# Design review: a minibinder against an Arsenicicoccus SRPBCC family protein

Target, an SRPBCC family protein from Arsenicicoccus: MHELPGTVSHDDGLTLTVTRDLSIPVEELWSWITEPDRTAQWYGPWSGDGRVGATVQVTMTSEEGSPTMGMRITECSPPHRLGLASEAPPPFAWPLALQCAKSEGGSSITLHHTQIPAEMSLGDIGPGWEFYLDHLVCAIEGREAPPFEDYVQDLAEPYASHA

Starting binder, 87 residues: SIEEEKFQKLIEMIYEFIRALRDDEATEEEIEKILNDTVDFGEDFRAYAIANGSSQQLIEDVESLIKFAKWIFKLPLGRRLVRLKLQ

The site centres on a nonpolar target loop containing Pro89, Pro90, Pro91, Phe92 and Trp94. Around it lie the target's Met60, Met69 and Met120, acidic residues including Glu87, Glu119 and Asp124, and a helix bearing Phe148 and Val152. The binder meets this surface with its first and third helices. All structures and binding outcomes described here are computational predictions, and none has been measured.

## Helix 1 and the proline-rich loop

The first step changes binder Ile11 to Tyr, and predicted affinity is lower. Isoleucine rests against target Pro91 and Phe92. Tyrosine keeps both and adds a hydrogen bond to the Pro90 backbone, but binder Phe7 loses target Pro89 and binder Tyr15 loses Pro91. The larger ring may unsettle its neighbours, and the starting design remains the incumbent.

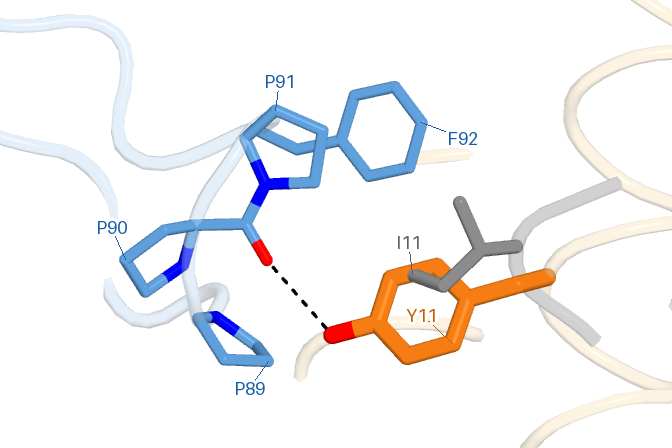
Binder Ile11 to Tyr beside target Pro89 through Phe92, with the old side chain gray, the new one orange and target residues blue. In every panel, a dashed line is a polar contact in that particular model; the text goes by what most predictions agree on, which may be fewer bonds.

Changing binder Tyr15 to Lys gives a far higher predicted affinity. Tyrosine spans target Pro91, Phe92, Pro117 and Glu119, whereas lysine touches only Glu119, which binder Ile18 and Arg19 now reach too. A flexible, positive side chain probably suits this acidic spot and lets the helix settle against it. This variant becomes the incumbent.

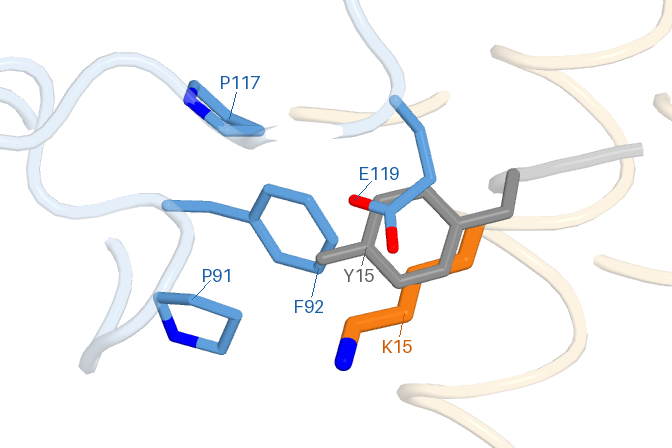
Binder Tyr15 to Lys, with target Pro91, Phe92, Pro117 and Glu119.

With binder Leu21 to Lys, predicted affinity is essentially unchanged. Neither side chain makes a lasting contact with the target, so the added charge has no evident partner there. Leu21 stays.

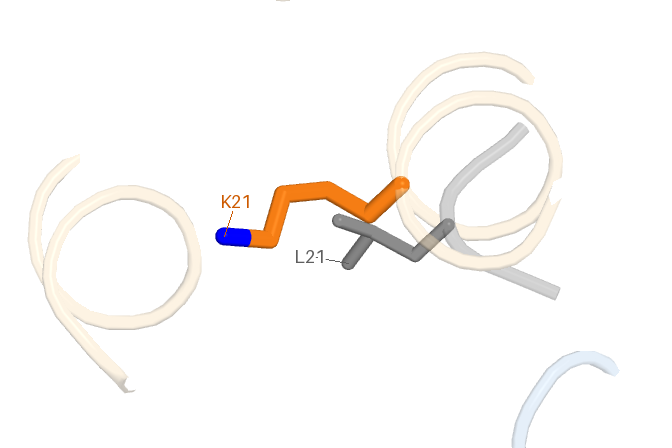
Binder Leu21 to Lys, with no target residue near enough to show.

Binder Ile11 to Lys lowers predicted affinity. Like tyrosine, lysine forms a hydrogen bond to the backbone of target Pro90, and it keeps Phe92 while giving up Pro91. Since both replacements gain that bond and still fare worse, a compact nonpolar fit seems to matter more, and Ile11 is retained.

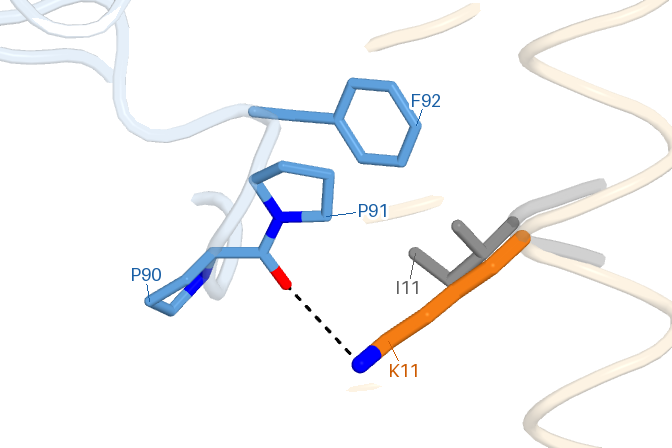
Binder Ile11 to Lys, next to target Pro90, Pro91 and Phe92.

## The aromatic centre and the Glu119 edge

The next step takes binder Phe68 to Met, and predicted affinity is far lower. The phenyl ring lies against target Ala88, Phe92 and Trp94, while methionine reaches only Ala88. Binder Trp71 also loses its hold on target Trp94. A broad, rigid ring apparently fills this aromatic patch in a way a flexible chain cannot, so the incumbent keeps Phe68.

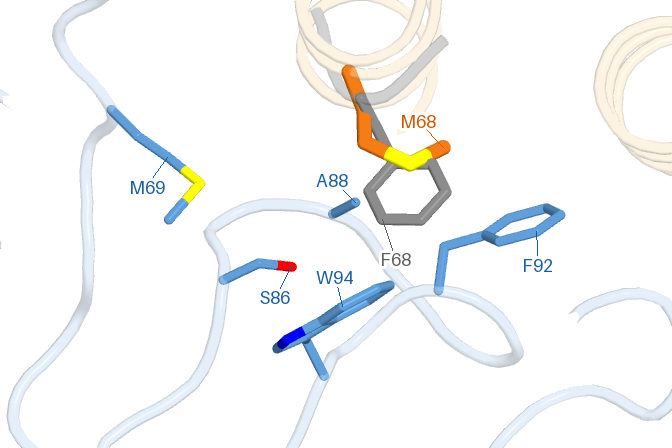
Binder Phe68 to Met, among target Met69, Ser86, Ala88, Phe92 and Trp94.

Binder Lys15 to Met comes out lower in predicted affinity. Methionine still touches target Glu119 and adds Pro91, but carries no charge. Lysine thus outranks both neutral residues tried here, which suggests that complementing the glutamate is worth more than covering the proline. Lys15 is kept.

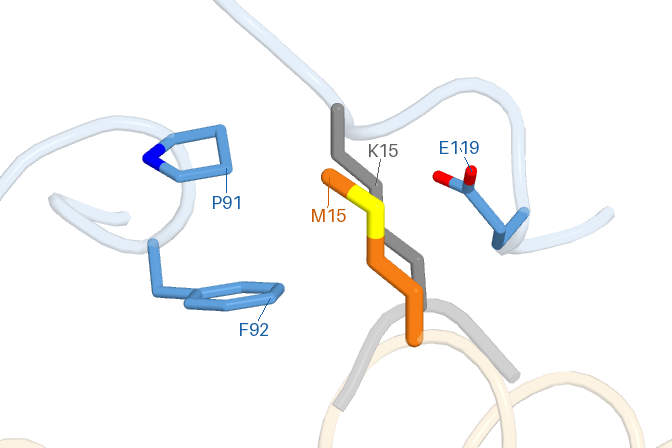
Binder Lys15 to Met, with target Pro91, Phe92 and Glu119.

When the substitution is binder Arg19 to Asn, predicted affinity drops. In the incumbent, arginine forms a salt bridge with target Glu119. The shorter, neutral asparagine stays in contact but cannot form an ion pair, which is the likely cost. Arg19 remains.

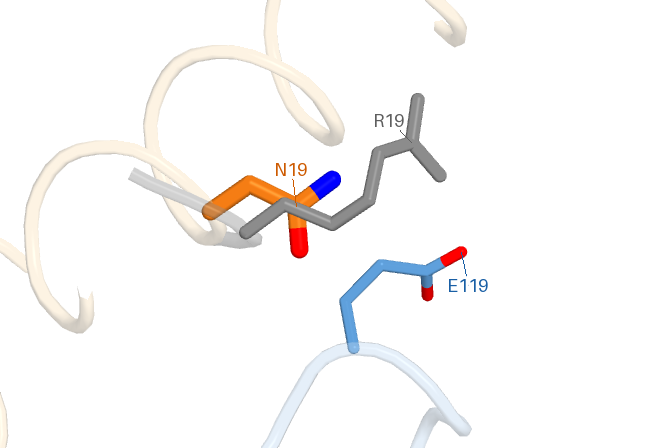
Binder Arg19 to Asn, opposite target Glu119.

## Along helix 3

Trimming binder Leu86 to Ala leaves predicted affinity about level. Leucine lies on target Val152 and Gln153, and alanine has no persistent contact with either. These contacts at the end of the helix appear to contribute little, and the incumbent stands.

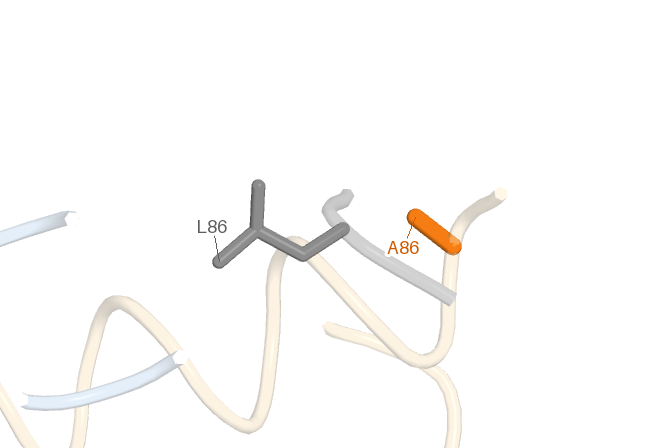
Binder Leu86 to Ala, with the old binder overlaid on the new pose and no target residue close enough to draw.

A paired step, binder Lys67 to Asn and Val82 to Ala, also makes no clear difference to predicted affinity. Lys67 only grazes target Glu87, Val82 sits against target Val152, and neither replacement holds a regular contact. Both positions look tolerant in this background, although opposing effects could cancel. Neither substitution is adopted.

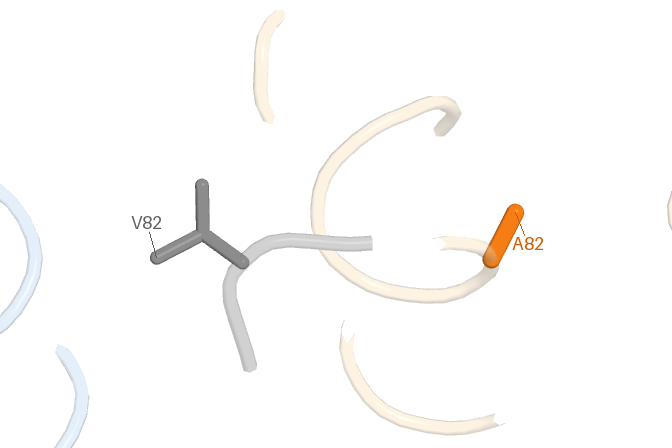
Binder Val82 to Ala, with the old binder superimposed on the new pose and no target residue within drawing range.

Binder Ser64 to Gly raises predicted affinity and joins the incumbent. Serine contacts target Glu87 and Ala88 and forms a hydrogen bond to the Glu87 backbone. Glycine merely brushes these residues, but binder Lys67 now makes a salt bridge with Glu87. Removing the side chain may allow an approach that favors the ion pair, even though glycine usually costs a helix some stability.

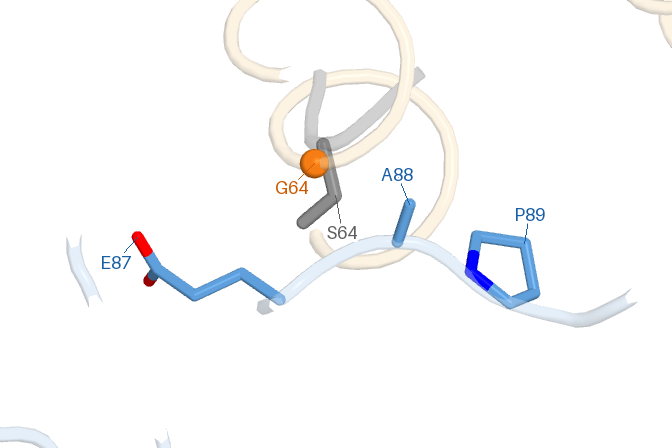
Binder Ser64 to Gly, beside target Glu87, Ala88 and Pro89.

Binder Phe17 to Leu and Pro76 to Leu come together, and predicted affinity is higher. Position 17 has no sustained target contact before or after. Pro76 hardly reaches target Met120, whereas Leu76 settles against Met120 and Asp124, and binder Lys15 gains a salt bridge with target Glu119. Leucine at 76 offers more nonpolar surface and restores a backbone amide hydrogen, a plausible explanation, but neither substitution is tested alone. Both are carried forward.

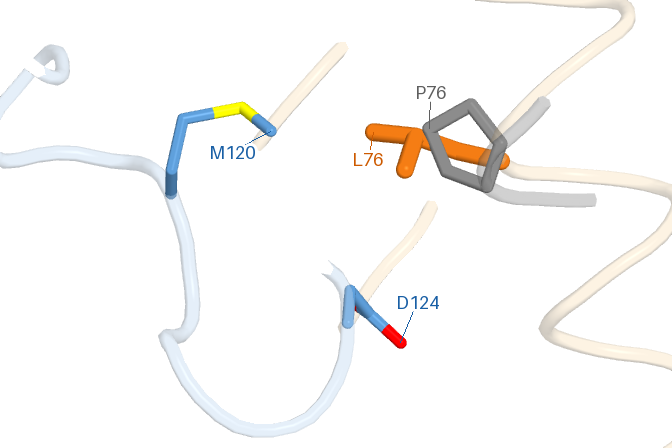
Binder Pro76 to Leu, with target Met120 and Asp124.

Combining binder Glu60 to Lys with Leu86 to Met yields much the same predicted affinity. Position 60 only skims target Glu87 with either charge, so the reversal produces no salt bridge. Methionine at 86 trades target Val152 and Gln153 for Glu149. The incumbent is unchanged.

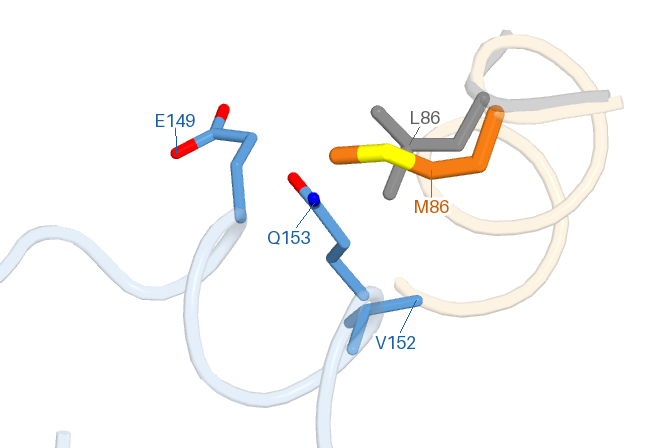
Binder Leu86 to Met, near target Glu149, Val152 and Gln153.

## Around the central patch and its rim

Shortening binder Ile14 to Val has little effect on predicted affinity. Both branched side chains touch target Phe92, and with valine in place binder Leu65 reaches that ring as well, perhaps making up for the lost volume. Ile14 stays.

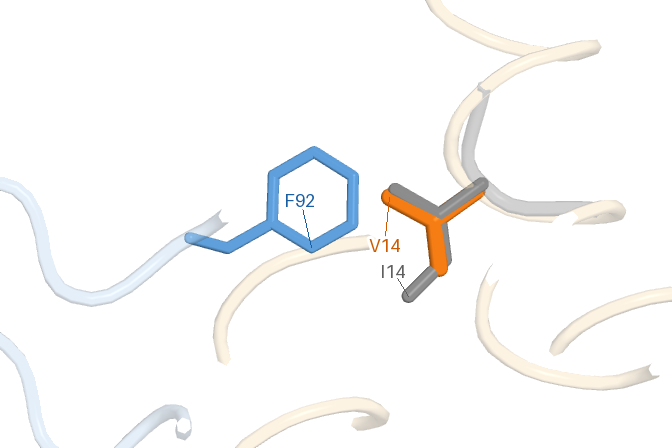
Binder Ile14 to Val, against target Phe92.

For binder Leu86 to Ile, predicted affinity again holds steady, and leucine is retained. Isoleucine keeps target Val152 and Gln153 and adds Glu149. Removing, shifting and extending this position's contacts all give similar results, which points to a permissive edge of the interface.

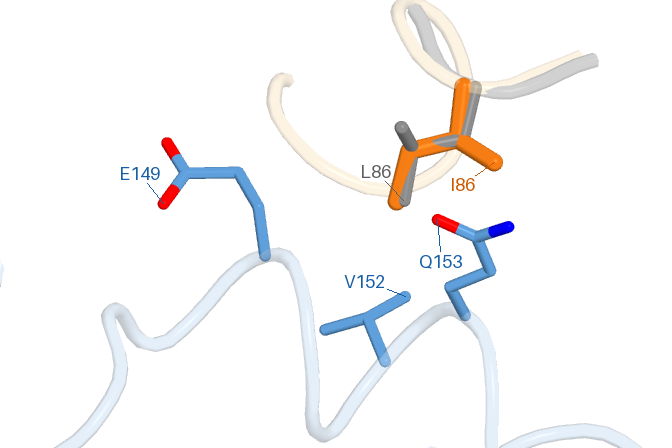
Binder Leu86 to Ile, alongside target Glu149, Val152 and Gln153.

Binder Asp61 to His roughly matches the incumbent in predicted affinity. Either residue leans on target Pro89, a contact that seems to need neither a negative charge nor a ring. The substitution is not taken up.

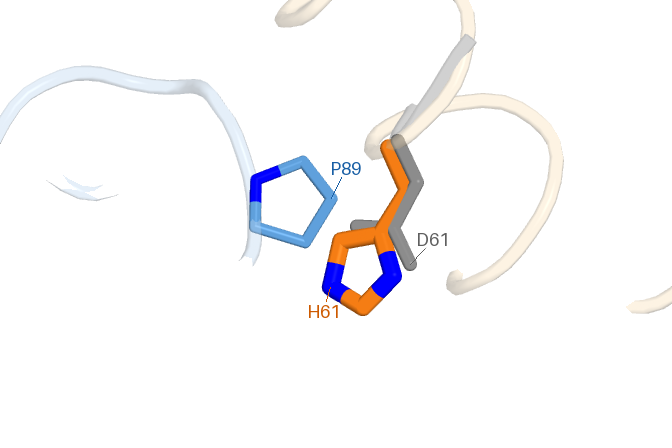
Binder Asp61 to His, next to target Pro89.

Changing binder Trp71 to Tyr leaves predicted affinity about where it was. Tryptophan covers target Met60, Met69 and Trp94. Tyrosine keeps the methionines but loses Trp94, and binder Leu75 parts from target Met60. The contacts do not explain why these losses cost so little. Trp71 is kept.

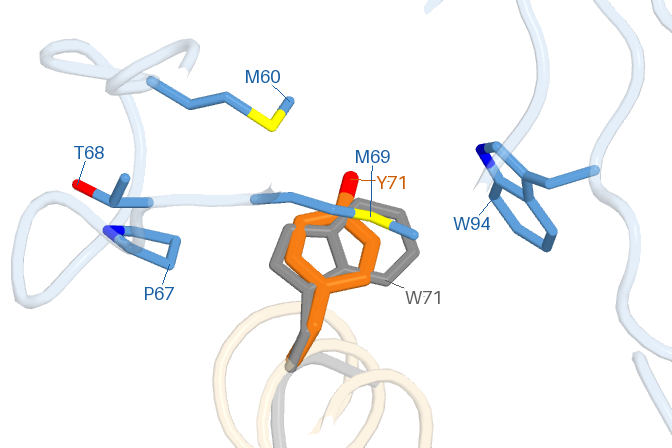
Binder Trp71 to Tyr, among target Met60, Pro67, Thr68, Met69 and Trp94.

## The interface as a whole

The best design overall carries Tyr15 to Lys, Phe17 to Leu, Ser64 to Gly and Pro76 to Leu. Its predicted affinity is far higher than that of the start, and its interface is modelled with confidence.

Final binder: SIEEEKFQKLIEMIKELIRALRDDEATEEEIEKILNDTVDFGEDFRAYAIANGSSQQLIEDVEGLIKFAKWIFKLLLGRRLVRLKLQ

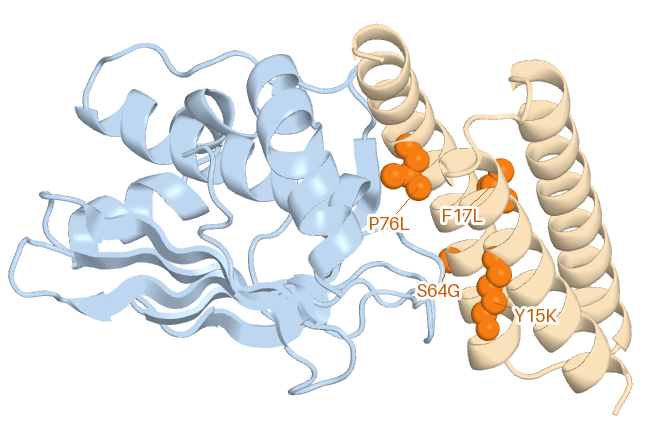
The final complex, with the target pale blue, the binder pale orange and side chains that differ from the start as orange spheres.

The predictions favor a nonpolar centre bordered by positive charge. At the centre, they call for an aromatic ring at binder position 68 against target Phe92 and Trp94, and a compact, branched side chain at 11 against Pro91 and Phe92. Nearby, binder position 14 accepts isoleucine or valine, and 71 accepts tryptophan or tyrosine.

At the border, the models prefer binder Lys15 and Arg19 facing target Glu119, and binder Gly64, with which Lys67 pairs with target Glu87. Binder Leu76 against target Met120 and Asp124 is favored in company with Leu17. The final model also bridges binder Arg79 to target Glu63 and binder Arg83 to target Asp124, although no step tests these pairs.

The substitutions tried at binder positions 21, 60, 61, 82 and 86 make little predicted difference. What the predictions advise against is replacing the ring at 68 with methionine, removing the positive charges that face target Glu119, or giving up the fit of binder Ile11 for a longer side chain and a backbone hydrogen bond.